The target is gluconokinase from Bacteroidota.

Target sequence: MDSHIVIYVMGVSGSGKSTIGKKLANYLNIPFFDGDDFHPEVNVRKMASGKALNDTDRQSWLTDLNTLARQQLKSTSCVIVCSALKENYRKILSKKINNQVKWVHLTGTFDAIYKRLTQRTNHFMPPELLKSQYSILELPKNAISVDIEMLPQDVVKQIVKNL

Starting binder sequence: SAKEKAIKEFEKVAKKADNAPEKLSPELIKELQEANSNLVKVMSAEDVVKLVKKAYFKAKNPSLKKTLESFLGGLMFYMQHQ

Co-folded model of the target and the binder:
């Protein structure tokens, strides 16, 4: 068995995936990848035109992230951040590498996460949009769950302790 | 329908804001935010973007344009991070 792992950091918008993911990768001295940077060009253009992605659109993106993870695992462990709210998305991300995947779920109350979203952006986010992410979220069974109200360095230490 | 009602209320508040003095009051901004939120309760974020863009290009009041840009930013951010 390879000693390398891919750590997927998941959670709703505003949970701090990129912040925690970068800190975790730095702490472990392994590469960090933001899943949003890996959308196929067609998805980037669709989102830029103001259209939402459907599950067919996401499948190619999630497959590309799985390919990235499988390539990295040949030589190193890595951190990949991706919302990954549905079990089916997590299955695609884990394909052929199930025993090398660690899931981290950044958890928080709606109020805590909504407050972060409103402080972090210059945009107005209707609360109904965050509520819809919570309704879509299918809780992972075997994830390291960490409360986002902890200090970021304590979040990272808790993740590492439970790897 | 609930969709038609929400659209009419948004257009009404947007028109009220477009006719307001230079700076929008906090109360009027809140009315706009509530109208935008009510749209997402009854229609897709994608369809709300179309409506808000239409209002943005129609708007003459610079503060209203700025508020509508903020709404577009939030909707686009949501759609990109699902």
């Amino acid at each position: 068995m390879d000693s390398h792992i891919v750590i997927y950091v998941m959670g709703v918008s505003g949970s701090g995936k990129s912040t925690i993911g970068k800190k975790l990768a730095n702490y472990l001295n392994i590469p960090f990848f933001d899943g949003d940077d890996f959308h196929p060009e067609v998805n980037v253009r669709k989102m830029a035109s103001g259209k939402a992605l459907n599950d067919t659109d996401r499948q190619s993106w999630l497959t590309d992230l799985n390919t990235l993870a499988r390539q990295q695992l040949k030589s190193t462990s890595c951190v990949i951040v991706c919302s990954a709210l549905k079990e089916n998305y997590r299955k695609i991300l884990s394909k052929k590498i199930n025993n090398q995947v660690k899931w981290v779920h950044l958890t928080g109350t709606f109020d805590a996460i909504y407050k972060r979203l409103t402080q972090r952006t210059n945009h107005f986010m209707p609360p109904e949009l965050l509520k819809s992410q919570y309704s879509i979220l299918e809780l992972p069974k075997n994830a390291i769950s960490v409360d986002i109200e902890m200090l970021p360095q304590d979040v990272v230490k808790q993740i590492v302790k439970n790897l | 329908s609930a969709k038609e009602k929400a659209i009419k209320e948004f257009e009404k508040v947007a028109k009220k804001a477009d006719n307001a003095p230079e700076k929008l009051s906090p109360e009027l901004i809140k009315e706009l935010q509530e109208a935008n939120s009510n749209l997402v309760k009854v229609m897709s974020a994608e369809d709300v973007v179309k409506l808000v863009k239409k209002a943005y290009f129609k708007a003459k009041n610079p503060s209203l344009k700025k508020t509508l840009e903020s709404f577009l930013g939030g909707l686009m951010f949501y759609m990109q991070h699902q």

All structures and binding changes described here are computed predictions, not measurements.

The first candidate carries F77M in binder helix 4, where F77 rests against target L117 and M125. When it is introduced, predicted binding improves, and this candidate becomes the parent for further mutations. M77 keeps target M125 and picks up H123, while binder V49 and K53 gain contacts with target G50 and S49. A flexible chain probably fits here better than a rigid ring.

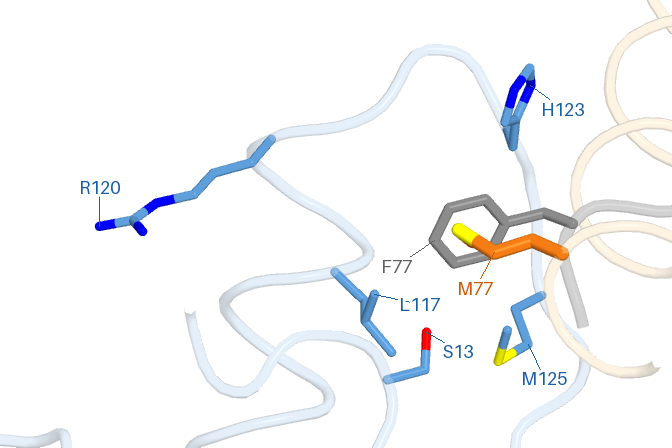
F77M, with the old side chain gray, the new one orange, and target residues including L117, H123 and M125 blue. The close-ups each come from a single predicted structure, whose polar contacts are dashed; the text counts only contacts that most of the models share.

Next, A55V changes a helix 3 residue with no steady target contact, and M79F changes a helix 4 residue lying on target G50 and A52. In predicted binding, the pair is a large step backward. The binder docks differently, with F79 against target V44, M47 and A48. Either added bulk could cause the shift.

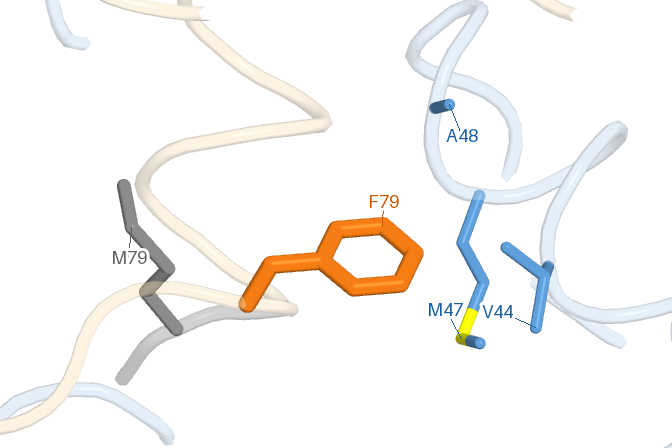
M79F near target V44, M47 and A48, with the old binder overlaid on the new pose.

A20V, in a binder loop without lasting target contact, comes with M76W in helix 4, where M76 grazes target M47, A48 and G50. Their effect on modelled binding is strongly detrimental. No reliable pose emerges, so contacts cannot explain the loss.

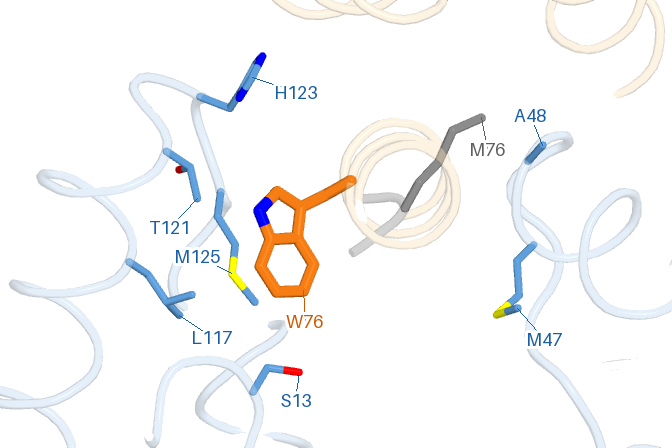
M76W with target residues including M47, A48 and H123.

N36L replaces a helix 2 residue that brushes target F124 and P126, and Q80M replaces a helix 4 residue touching target M47. Predicted binding rises sharply, and both mutations enter the parent. Binder L36 still only skims target F124, whereas M80 reaches target D36 as well as M47. Binder A45 and E46 also engage target G50, and E46 forms a salt bridge with target K51. Better packing may explain the gain, but neither mutation can be credited alone.

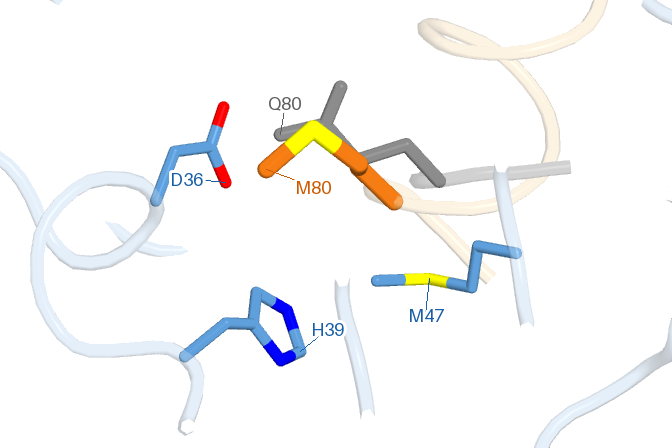
Q80M beside target D36, H39 and M47.

G73L and M77K both alter helix 4. G73 lightly touches target H123, and M77 nestles among target S13, L117, H123 and M125. When the pair is introduced, computed binding is greatly weakened. L73 leans on target H123, while K77 trades the methionine's contacts for a salt bridge with target D36. That charge pair may be poor compensation for the lost packing.

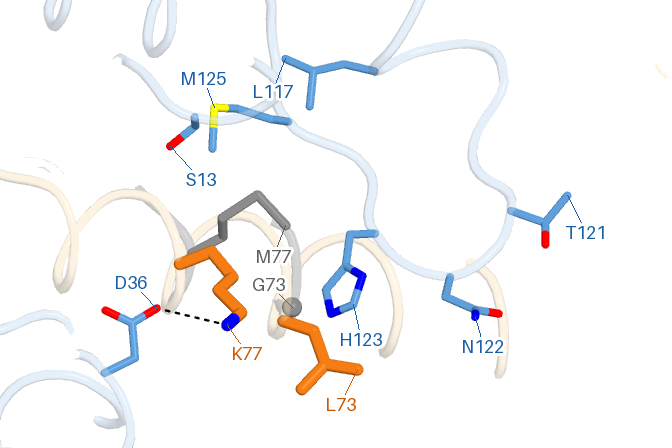
G73L and M77K with target residues including D36, H123 and M125.

G74E acts alone on a helix 4 glycine that makes faint contact with target H123, F124 and M125. For predicted binding, it is a major setback. E74 hydrogen bonds to target H123, but binder A45 and E46 lose their links to target G50 and the salt bridge to K51. A long, charged side chain so close to this target loop probably nudges the binder out of position.

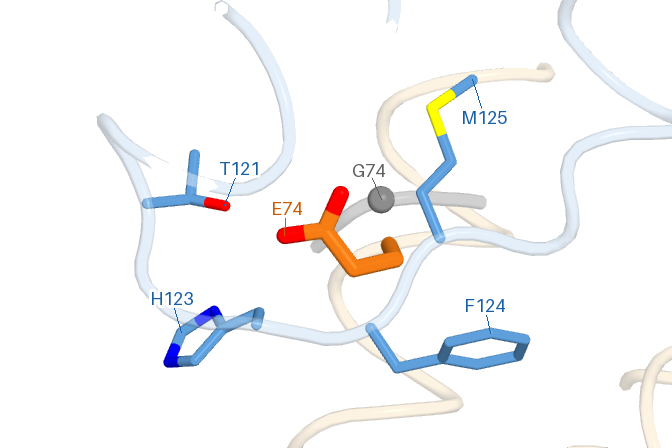
G74E beside target H123, F124 and M125.

K41Y replaces the helix 2 lysine that forms a salt bridge with target E128, and G73D replaces the glycine near target H123. The expected effect on binding is severely unfavorable. The binder cannot be placed with confidence. Losing the charge pair and crowding the target loop are both plausible causes.

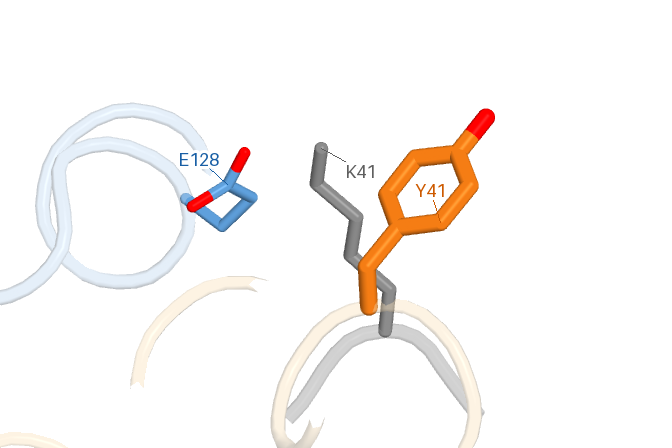
K41Y with target E128.

V49A shortens a helix 3 residue resting on target S49, while M77R replaces the methionine among target S13, L117, H123 and M125. Predicted binding drops steeply. A49 only grazes target G50, and R77 retains just target H123. As with lysine, a charged residue seems ill suited to this partly nonpolar patch, although V49A may contribute.

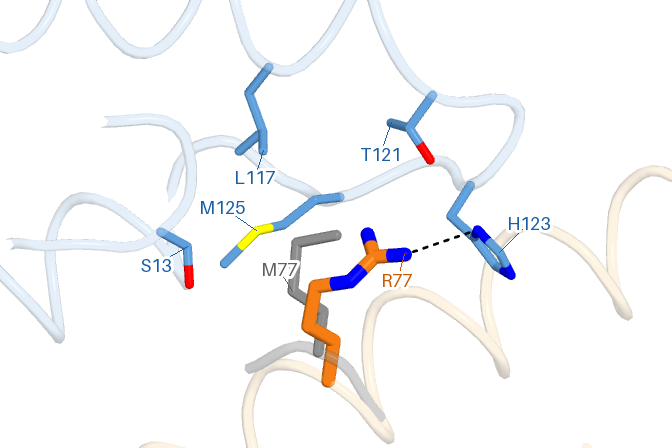
M77R with target residues including L117, H123 and M125.

Q33V in helix 2 is paired with V49Y. In the parent, these positions touch target F124 and S49, respectively. With both introduced, modelled binding is much weaker. V33 keeps target F124 and Y49 moves onto target G50, while binder A45 and E46 lose their hold on that glycine. The larger ring may disturb how helix 3 sits.

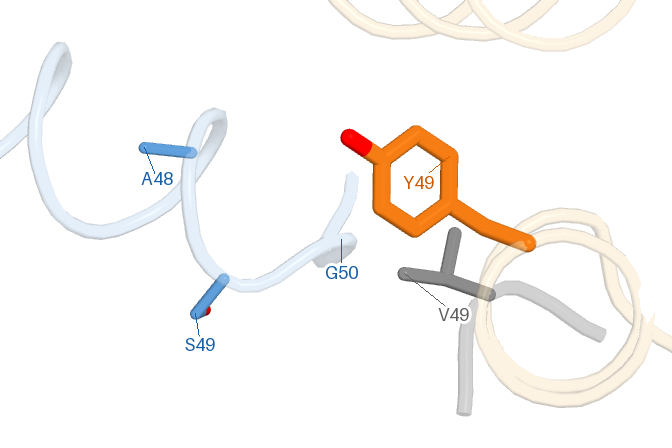
V49Y beside target A48, S49 and G50.

V49F changes the same valine on target S49, now alongside Y78F in helix 4. Y78 lies against target M125, L129, S132 and Q133 and hydrogen bonds to S132. In predicted binding, this candidate falls far behind the parent. F49 meets target G50, and F78 adds target S13 and L130 but loses S132. The missing hydroxyl may matter, though bulk at binder position 49 is also suspect.

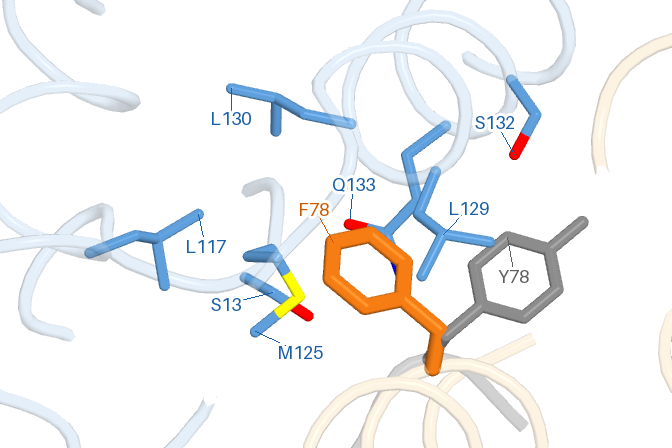
Y78F with target residues including L129, S132 and Q133.

Y78F, which removes the hydroxyl bonded to target S132, is next combined with M76R, where the parent's methionine contacts target V44, M47 and A48. The computed effect on binding is strongly detrimental. R76 merely brushes target A48, F78 again lacks target S132, and binder S70 loses its backbone hydrogen bond with target F124. Both lost nonpolar packing and lost hydrogen bonds could be responsible.

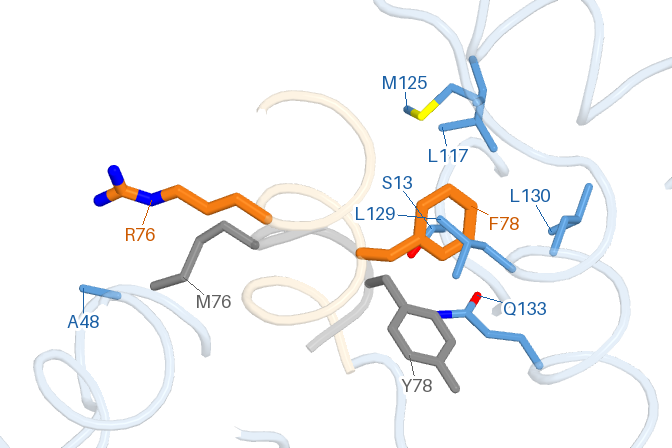
M76R and Y78F with target residues including A48, L129 and Q133.

F71E and H81Y both lie in helix 4. F71 covers target F124 and P126, while H81 hydrogen bonds to target S13 and D36 and, through its backbone, S83. Predicted binding falls heavily. No dependable pose results, but a charge facing nonpolar residues and a larger ring in a polar site could each be costly.

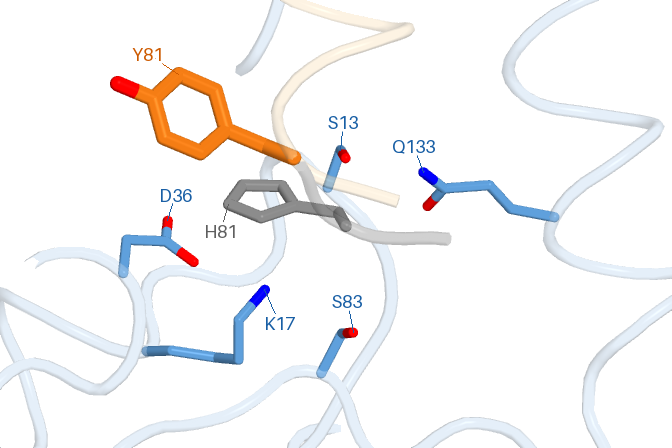
H81Y with target residues including S13, D36 and S83.

M79F returns, this time with M80Y. In the parent, M79 touches target M47, G50, K51 and A52, and M80 touches target D36 and M47. When both are introduced, predicted binding improves, making this the new parent. F79 keeps the same partners, and Y80 adds target H39. Binder L36 settles onto target F124 and P126, and binder S37 hydrogen bonds to target E128.

The rings probably fill this surface more fully. Binder A45 and E46 lose their target G50 contacts and the K51 salt bridge here too, so those losses alone are unlikely to explain earlier setbacks. Likewise, the earlier result with M79F may reflect A55V or the different parent.

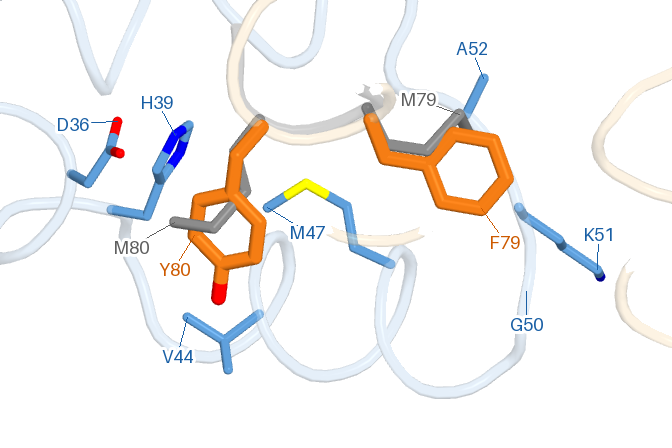
M79F and M80Y with target residues including D36, H39, M47 and G50.

Y78Q alone replaces the tyrosine that now rests on target L129 and Q133 and bonds to S132. In terms of expected binding, it is a large step backward. The binder's placement becomes uncertain. Glutamine can hydrogen bond but has no ring, which suggests that polarity alone is not enough here.

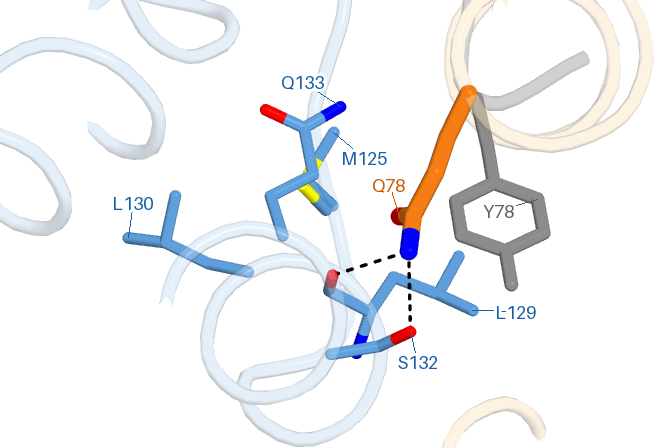
Y78Q with target residues including L129, S132 and Q133.

A20V, still without a steady target partner, is joined by L36N, which restores the starting residue where leucine lies on target F124 and P126. The effect on predicted binding is very unfavorable. The binder adopts another pose, with N36 bonded to the backbone of target A48. Leucine may help hold helix 2 on the nonpolar patch, although an indirect effect of A20V cannot be excluded.

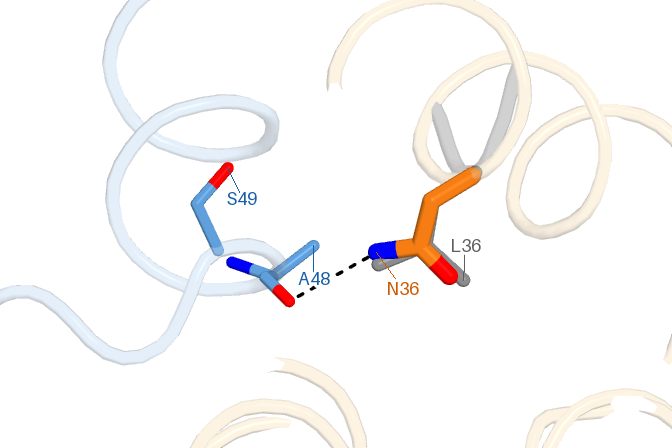
L36N near target A48 and S49, with the old binder overlaid on the new pose.

E46R reverses the charge of a helix 3 residue that touches target K51 and bonds to the backbone of A52. With it, H81R replaces the histidine bonded to target S13, D36 and S83. Modelled binding drops sharply. There is no trustworthy pose to inspect, but R46 might repel target K51, and R81 may be too long for the histidine's site.

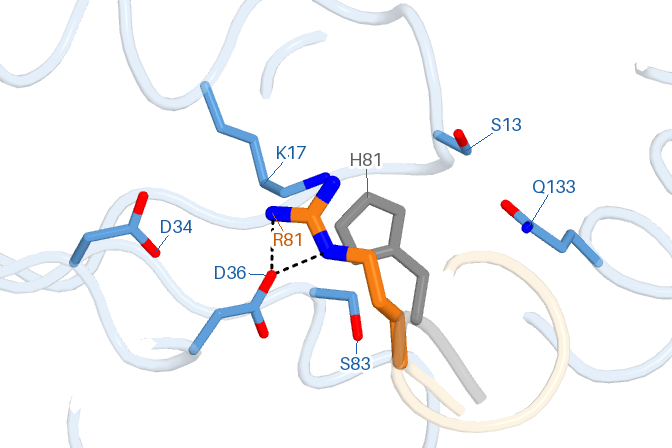
H81R with target residues including S13, K17 and D36.

M77K and Y78F now come together, changing the methionine on target S13, L117, H123 and M125 and the tyrosine bonded to target S132. Once they are introduced, predicted binding is greatly weakened. K77 only skims target T121, F78 lies against target M125, L129, L130 and Q133 without the S132 bond, and binder H81 loses its bond to target S13. The added nonpolar contact apparently cannot offset these losses.

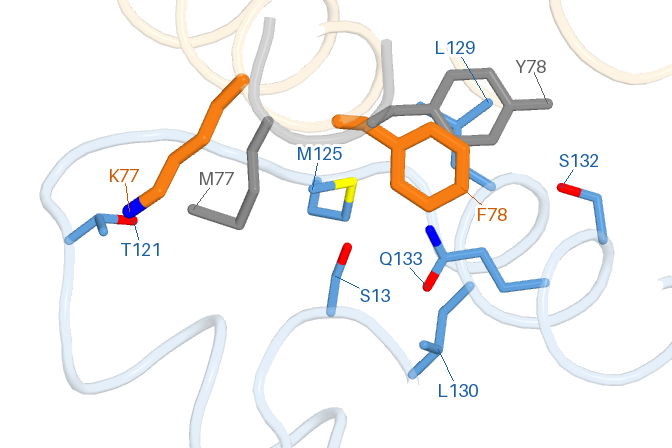
M77K and Y78F with target residues including T121, L129 and S132.

S70A alters a helix 4 serine that hydrogen bonds to the backbone of target N122 and F124, and H81F alters the histidine bonded to target S13 and D36. For computed binding, the pair is far worse than the parent. No clear pose is found. Both mutations remove side-chain hydrogen bonding groups, a likely reason for the loss.

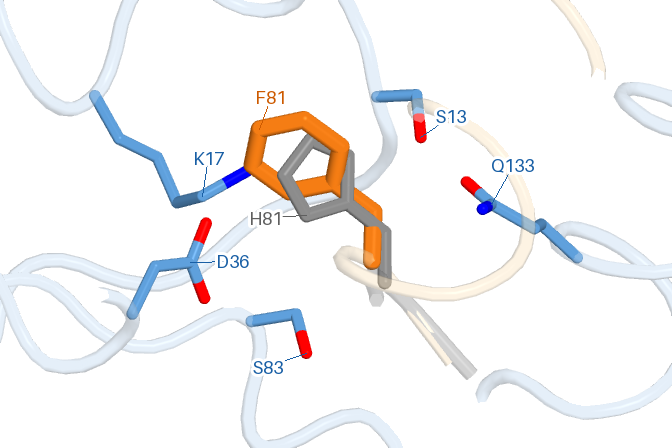
H81F with target residues including S13, D36 and S83.

The best design carries N36L, F77M, M79F and Q80Y relative to the start. It is predicted to bind far better than the starting binder, with a confidently modelled interface.

Final binder sequence: SAKEKAIKEFEKVAKKADNAPEKLSPELIKELQEALSNLVKVMSAEDVVKLVKKAYFKAKNPSLKKTLESFLGGLMMYFYHQ

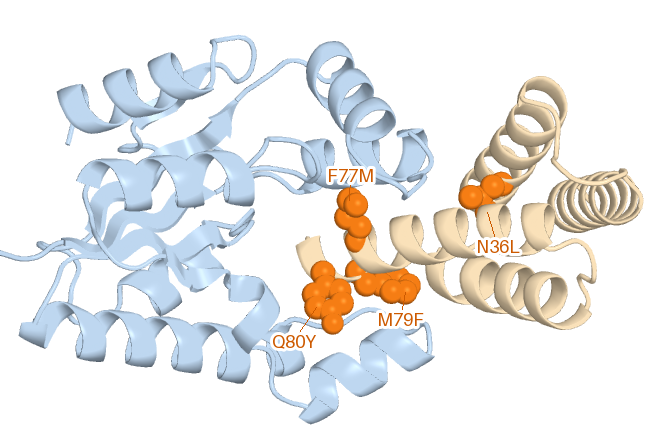
The final complex, with the target pale blue, the binder pale orange and the changed side chains as orange spheres.

The predictions favor a binder whose helix 4 carries most of the interface. They prefer flexible, uncharged M77 against target L117, H123 and M125, and the aromatic pair F79 and Y80 around target M47. They also favor keeping polar anchors: S70 on the target backbone at N122 and F124, H81 at target S13 and D36, and Y78 with its ring on target L129 and its hydroxyl at S132. Nonpolar binder residues L36, V40 and F71 cover the target patch around F124 and P126, while binder S37 and K41 engage target E128.

The predictions argue most directly against glutamate at binder position 74 and glutamine at 78, each tested alone. Paired mutations suggest, less firmly, keeping G73 and V49, and avoiding charge at binder positions 71, 76 and 77, loss of the Y78 hydroxyl, or replacement of H81.